The target is a DUF3575 domain-containing protein from Flavobacterium, with the sequence: MKKPIMLLLLLTGAVTATYAQVDSTGINSKKHEIKIGAIKGLAGGIIEGTYEYINSPYFTYGASILGNLDTNNDYPEDFSITPFARFYFTESREYGAKGFFVEGFGKFIAGREYTYTTEVYYDQNGNEYWNGYDRDEKYTAGSIGLAIGWKWVNHAGFVFEILAGGGRNFGQGTGPDASFRGDFNIGYRF

The starting design is a 64-residue minibinder with the sequence: MELTEEQRERLREKKNKAEESAIKAFEAFIFADDDDEDDEEEAREALEEARENMRDFVEERASL

Predicted complex (target, then binder):
């Protein structure tokens, strides 16, 4: 593991442990969130589901699971699991875990890196033909990263959030050096 | 139950400081070059500062 990634893991762990001891008074009884990624689902046939546990108004943790159901898209992850922790900059104790947040995450990725190759062929008559191929190479990787975002929660418990960020990949194979973390998520807090 | 105006202002100042340092840390991490030790050190320092400011914010709220 590269030095910056190891340091980020240690700092994320220390931050997580510190905030796990934060006072949880004032949070309402709804501590569970389930969300789905709307942009990935609509744009590319990628399903990403997320569970988030609200430990306190400021601190949450959870995991996302992503599956790519459309072999024709160029998304580099076929399957991934993304454990994460979040800190929310909220002044409200009673209805916390909303508004601006930062997230630290890890990923475990199994995917493919796609390239498009074009070849030119000639037949017996000298006619020119074009033939294009998708080439893919499987890889696995770990990733460590950060994201920022914003979450809205209405009185009925419906959740809307947007986030964006990235991770630095490490692993075997020819996969990308970085990974993306982000979507517009829609869900429910219960 | 209600915060005084002075308490509310102090809490908002600490919240803003924590937010700003967290954004700075995010930017330093995203844009750091893996092969540049100065970029890596900047990212580490920014993360530590954000952690401290986030702690200060939460502790200020908890004291109220």
């Amino acid at each position: 593991m590269k030095k910056p990634i190891m340091l980020l893991l240690l700092l994320t762990g220390a931050v997580t442990a510190t905030y796990a001891q934060v006072d949880s008074t004032g949070i309402n009884s709804k501590k569970h969130e389930i969300k789905i990624g709307a942009i990935k689902g609509l744009a590319g046939g990628i399903i990403e589901g997320t569970y988030e546990y609200i430990n306190s108004p400021y601190f949450t943790y959870g995991a996302s699971i992503l599956g790519n159901l459309d072999t024709n898209n160029d998304y580099p992850e076929d399957f991934s699991i993304t454990p994460f922790a979040r800190f929310y900059f909220t002044e409200s104790r009673e209805y916390g875990a909303k508004g601006f947040f930062v997230e630290g995450f890890g990923k475990f990725i199994a995917g493919r890196e796609y390239t498009y190759t074009t070849e030119v062929y000639y037949d017996q008559n000298g006619n020119e033909y074009w033939n294009g191929y998708d080439r893919d190479e499987k890889y696995t990787a770990g990733s460590i990263g950060l994201a920022i975002g914003w979450k809205w929660v209405n009185h009925a418990g419906f959740v809307f959030e947007i986030l964006a960020g990235g991770g630095r990949n490490f692993g075997q194979g020819t996969g990308p050096d970085a990974s993306f973390r982000g979507d517009f998520n829609i869900g429910y807090r219960f | 139950m209600e915060l005084t105006e002075e308490q509310r202002e102090r809490l908002r100042e600490k919240k803003n400081k924590a937010e700003e340092s967290a954004i700075k840390a995010f930017e330093a991490f995203i844009f750091a070059d893996d092969d540049d030790e100065d970029d890596e050190e900047e990212a580490r320092e920014a993360l530590e500062e954000a952690r401290e400011n986030m702690r200060d914010f939460v502790e200020e709220r908890a004291s109220l």

The binder's two helices lie against a largely hydrophobic set of target strands. The first helix covers target Phe89, Phe100 and the surface around Leu146, while the second meets target Phe87, Phe89 and the loop residue Tyr58. The target's Glu91, Arg93 and Arg168 add charged contacts. All structures and binding effects described here are predicted by computation, and none has been measured.

The first candidate puts lysine in place of Phe29 and threonine in place of Arg55. Binder Phe29 rests on target Gly145, Leu146 and Arg168, whereas Arg55 only grazes target Tyr19. The result is a large predicted loss against the starting design. No reliable pose emerges. A charge on this hydrophobic surface is a plausible cause, although the two substitutions are not separated.

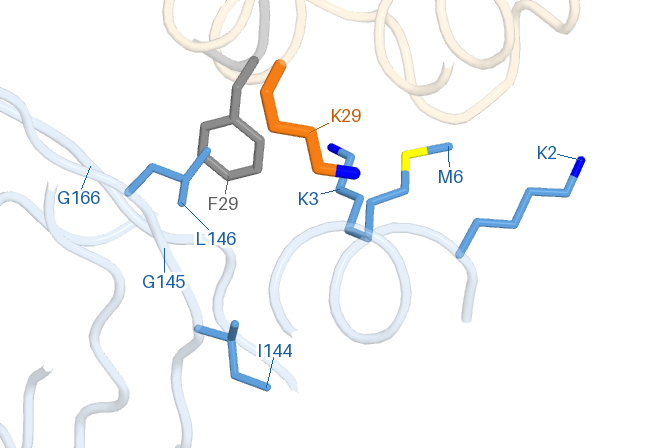
Lysine (orange) in place of Phe29 (gray), with target residues including Ile144, Gly145 and Leu146 in blue. Throughout, dashed lines are the polar contacts of just the one model drawn; the discussion ignores those that don't recur across predictions.

Methionine in place of Glu19 is next paired with phenylalanine in place of Ala25. In the first helix, Glu19 lies against target Phe89 and Phe100, and Ala25 just reaches target Leu146. A loss is predicted. Met19 keeps the same partners and Phe25 presses on Leu146, but the binder shifts, perhaps to accommodate the added bulk, and its Phe57 leaves target Phe89.

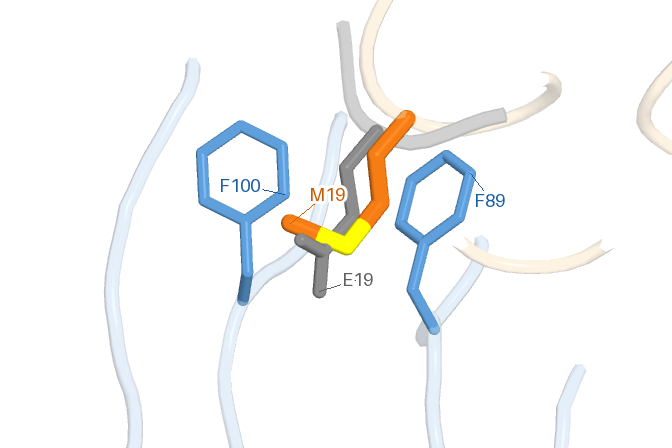
Methionine in place of Glu19, beside target Phe89 and Phe100.

Another candidate has glutamate in place of Met1, which has no lasting contact, and tyrosine in place of binder Leu11, which leans on target Glu91. It gives a predicted loss. Tyr11 adds a hydrogen bond to the backbone of target Thr90, but binder Arg61 loses its hydrogen bonds with target Glu91 and Arg93, possibly an unfavorable exchange.

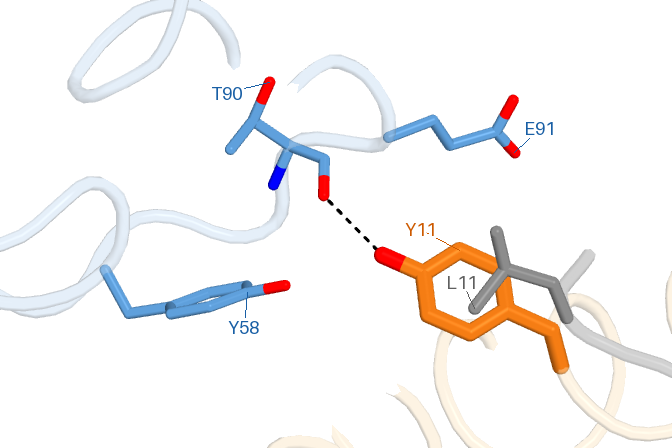
Tyrosine in place of binder Leu11, with target Tyr58, Thr90 and Glu91.

Aspartate in place of Glu19 comes with tyrosine in place of Met54. Both original residues touch target Phe89, with Glu19 also meeting target Phe100 and Met54 target Phe87. The predicted loss is large, and the binder cannot be placed with confidence. A charge held nearer the backbone or a rigid, hydroxyl-bearing ring could each fit this aromatic patch poorly.

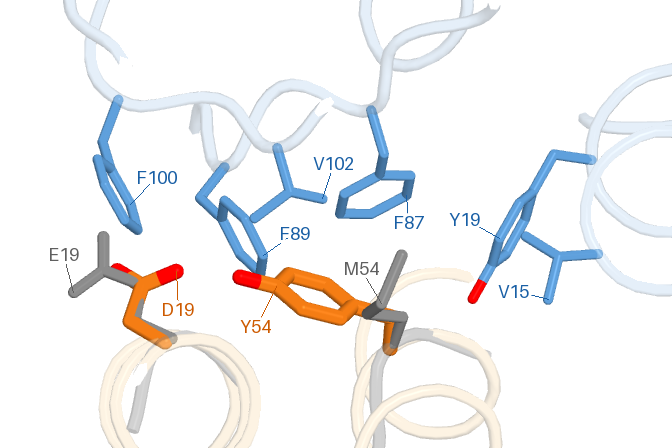
Tyrosine in place of Met54 and aspartate in place of Glu19, laid onto the earlier pose near target Phe87, Phe89 and Phe100.

In the second helix, a candidate carries alanine in place of Val58 and tyrosine in place of Arg61. The valine contacts target Tyr58 and Phe87; the arginine contacts target Tyr58 and sits close to the like-charged Arg93. This brings a predicted gain and a new running best. Ala58 keeps the valine's partners, while Tyr61 lies against target Pro57, Tyr58 and Arg93 and hydrogen-bonds to the Ser92 backbone. Relief of repulsion and broader packing probably help, though the alanine may contribute too.

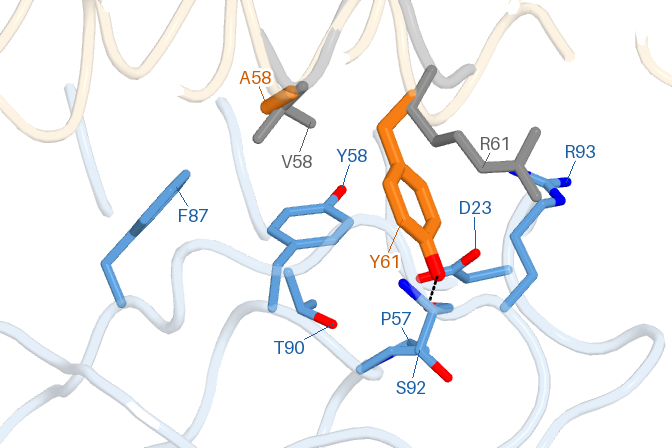
Tyrosine in place of Arg61 and alanine in place of Val58, with the old binder laid onto the new pose near target Pro57, Tyr58, Phe87 and Arg93.

Onto this design go glutamine in place of Glu19, still against target Phe89 and Phe100, and aspartate in place of Ala62, which brushes target Tyr19. A gain is predicted, and both substitutions join the running best. Gln19 retains the aromatic contacts, and Asp62 meets target Gln21 and hydrogen-bonds to target Ser24 and Tyr58. Either those bonds or the removal of a charge beside the rings could be responsible.

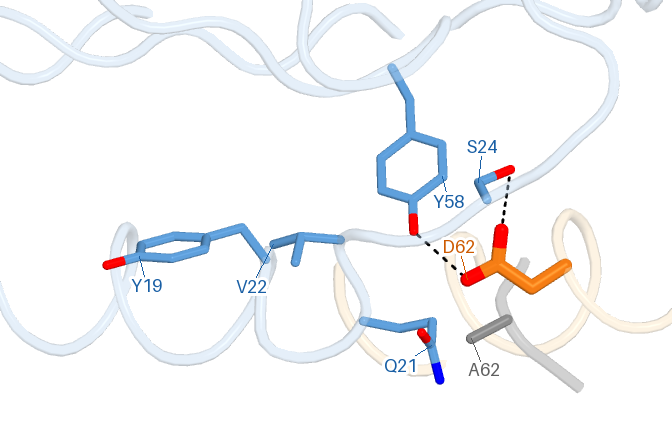
Aspartate in place of Ala62, near target Tyr19, Gln21, Ser24 and Tyr58.

Serine in place of Arg12, a salt-bridge partner of target Glu91, is combined with methionine in place of Glu40, which touches target Lys3. Predicted binding is essentially unchanged, so neither is kept. Ser12 hydrogen-bonds to Glu91 and Met40 stays on Lys3, suggesting that a neutral polar contact can stand in for this salt bridge.

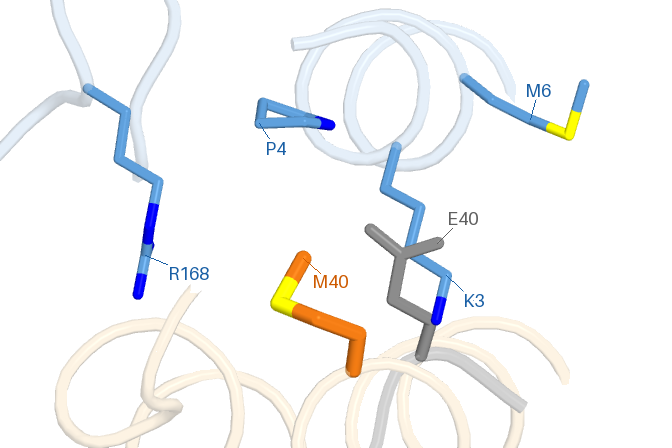
Methionine in place of Glu40, with target Lys3, Pro4, Met6 and Arg168.

The next candidate has histidine in place of Arg12, again at target Glu91, and isoleucine in place of Leu47, which rests on target Leu10. Neither gain nor loss is predicted, and the running best stands. His12 packs against Glu91 and hydrogen-bonds to it, while Ile47 only skims target Leu11. Both changes seem tolerated, although opposing effects could cancel.

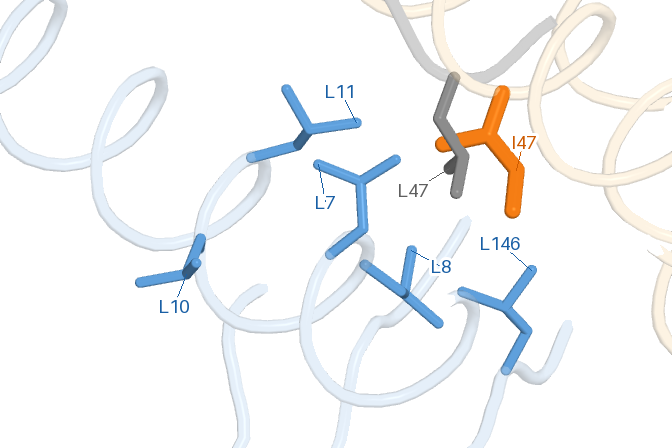
Isoleucine in place of Leu47, among target Leu7, Leu10, Leu11 and Leu146.

Leucine is then put in place of both Ala32, which lightly touches target Arg168, and Arg55, which has no stable partner. The prediction stays about level, and the pair is set aside. Leu32 packs against Arg168 and bonds to it through the backbone, while Leu55 remains unengaged. Extra contact from this binder loop apparently adds little.

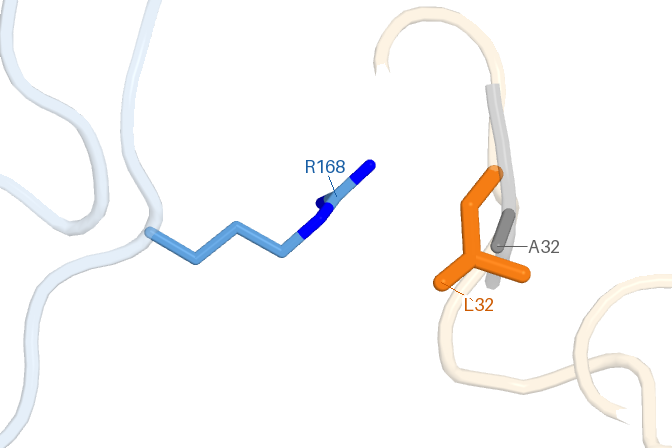
Leucine in place of Ala32, beside target Arg168.

Tyrosine in place of Lys15 accompanies leucine in place of Ile30. The lysine runs along target Phe89 and Thr90 and forms a salt bridge with Glu91; the isoleucine has marginal contact with target Leu146 and Gly166. A large predicted loss follows, with no dependable pose. Exchanging a flexible, charge-paired side chain for a bulky ring is a likely cause, but Leu30 cannot be excluded.

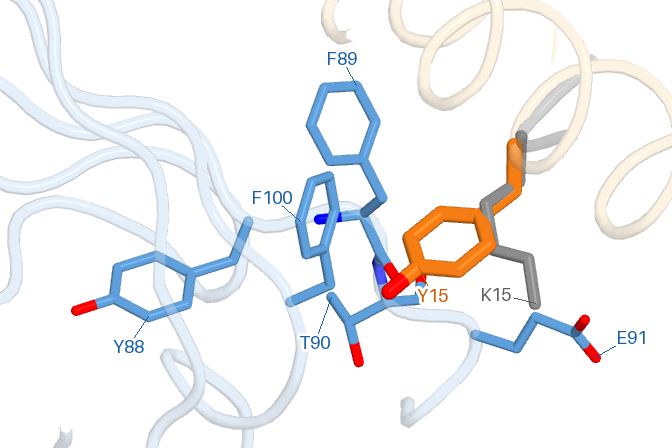
Tyrosine in place of Lys15, laid onto the earlier pose near target Phe89, Thr90 and Glu91.

Arginine in place of Lys15, at the same target loop, is tried with methionine in place of Glu40, next to target Lys3. There is no appreciable predicted change, and neither is retained. Arg15 preserves the contact with target Phe89 and the salt bridge to Glu91, while Met40 meets target Met6. This is consistent with position 15 suiting a long, positive side chain.

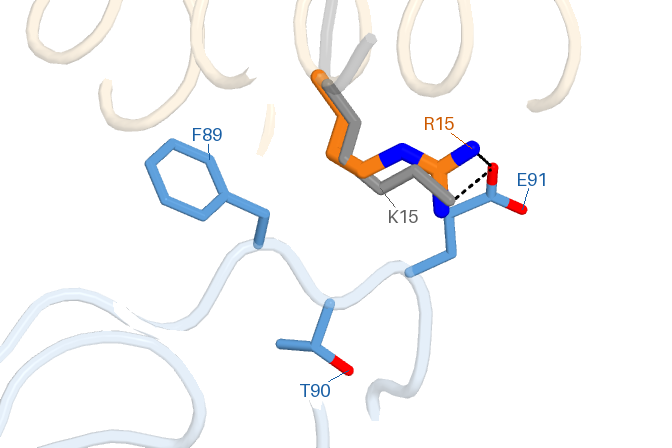
Arginine in place of Lys15, with target Phe89, Thr90 and Glu91.

A broader candidate combines arginine in place of Lys15, methionine in place of Leu47, isoleucine in place of Phe57 and arginine in place of Leu64. The old residues contact the target's Glu91 loop, Leu10, Phe87 and, faintly, Arg93, respectively. Together the substitutions produce a large predicted loss. Arg15 keeps its salt bridge and Ile57 still meets Phe87, but Met47 scarcely reaches the target and Arg64 brings positive charge beside Arg93. Binder Phe29 and Tyr61 also lose hydrogen bonds. Repulsion and poorer packing may both contribute.

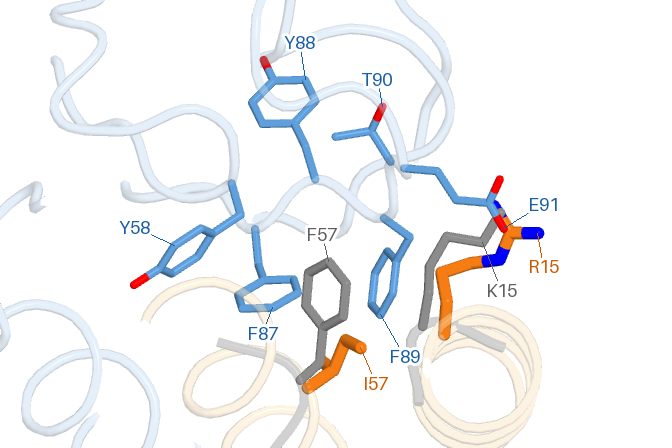
Arginine in place of Lys15 and isoleucine in place of Phe57, near target Tyr58, Phe87, Phe89 and Glu91.

Glycine in place of Asp35, a loop residue without steady contacts, is paired with isoleucine in place of Tyr61, which engages target Pro57, Tyr58, Ser92 and Arg93. The outcome is a predicted loss. Ile61 still touches Tyr58 and Arg93 but lacks the Pro57 contact and the tyrosine's hydrogen bonds. Hydrophobicity alone seems insufficient here, though glycine may also loosen the binder's loop.

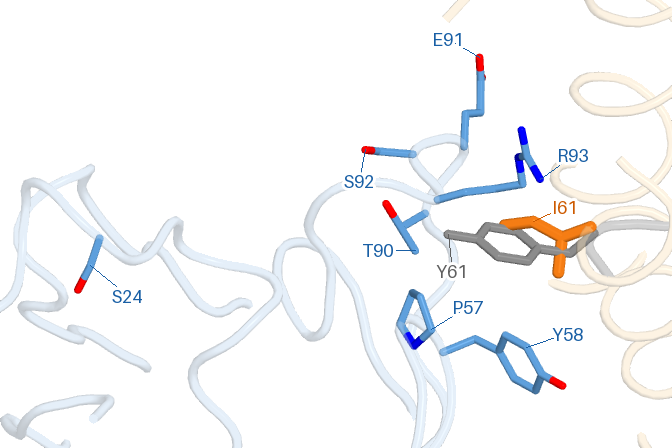
Isoleucine in place of Tyr61, with target Pro57, Tyr58, Ser92 and Arg93.

Another combination has methionine in place of Ile30, proline in place of Asp34, leucine in place of Arg51 and glutamate in place of Asp62. Beforehand, Ile30 grazes target Leu146 and Gly166, Asp34 pairs with target Arg168, Arg51 touches target Gly13, and Asp62 bonds to target Ser24 and Tyr58. Predicted binding holds about steady, leaving the running best in place. Met30 settles on target Gly165 and Gly166, Pro34 and Leu51 make only glancing contacts, and Glu62 keeps just Tyr58. Added packing may offset the lost polar interactions.

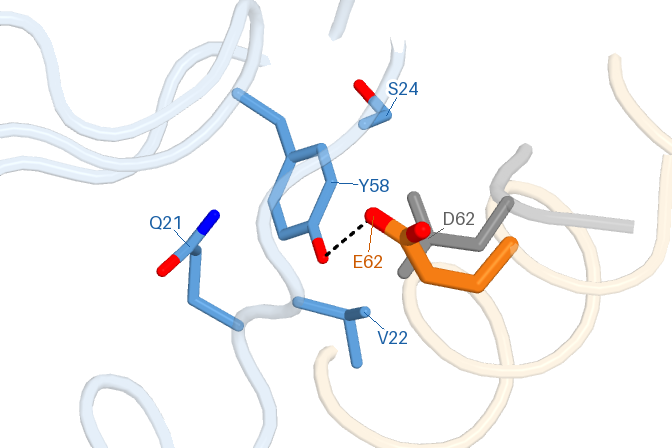
Glutamate in place of Asp62, near target Gln21, Ser24 and Tyr58.

Proline in place of Glu2 is combined with histidine in place of Arg12, proline in place of Asp34 and valine in place of Ala43. Glu2 and Ala43 have no persistent contacts, while Arg12 and Asp34 form salt bridges with target Glu91 and Arg168, respectively. The set yields a predicted gain and becomes the running best. His12 hydrogen-bonds to Glu91, Pro34 rests against Arg168, and Val43 just reaches that arginine. These contacts do not explain the gain, and both His12 and Pro34 also occur in neutral candidates. An effect on the binder's own conformation is possible.

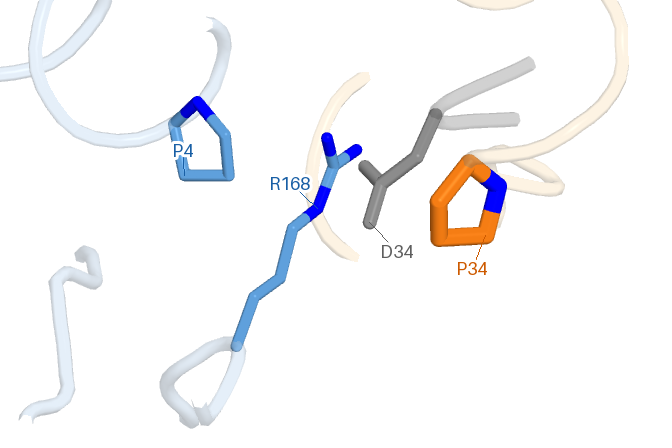
Proline in place of Asp34, beside target Pro4 and Arg168.

This candidate is the best overall, with a confidently modelled interface and a large predicted gain over the start. It carries Pro2, His12, Gln19, Pro34, Val43, Ala58, Tyr61 and Asp62, and its sequence is: MPLTEEQRERLHEKKNKAQESAIKAFEAFIFADPDDEDDEEEVREALEEARENMRDFAEEYDSL

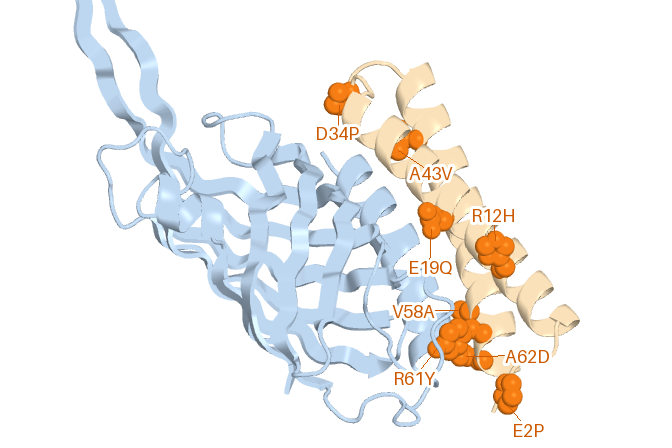
The whole final complex, with the target pale blue, the binder pale orange and the side chains that differ from the start as orange spheres.

For this target, the predictions favor a binder with a hydrophobic face across the strands. Binder Phe26 and Phe29 cover the region around target Leu146, small Ala18 and Ala22 sit against target Phe89, Ile23 and a neutral Gln19 meet target Phe100, and Met54, Phe57 and Ala58 cover target Phe87. Several of these positions are never varied, and all substitutions come in groups, so individual preferences remain inferences.

Around that face, the predictions favor lysine or arginine at binder position 15 and a hydrogen-bonding side chain at 12, both facing target Glu91. They also favor tyrosine at 61 against target Pro57, Ser92 and Arg93, and a carboxylate at 62 for target Tyr58, whereas position 34 need not be acidic. They argue against positive charge near target Arg93 or at binder position 29, against bulky rings at 15, 25 and 54, and against trading the aromatic side chains at 57 and 61 for isoleucine.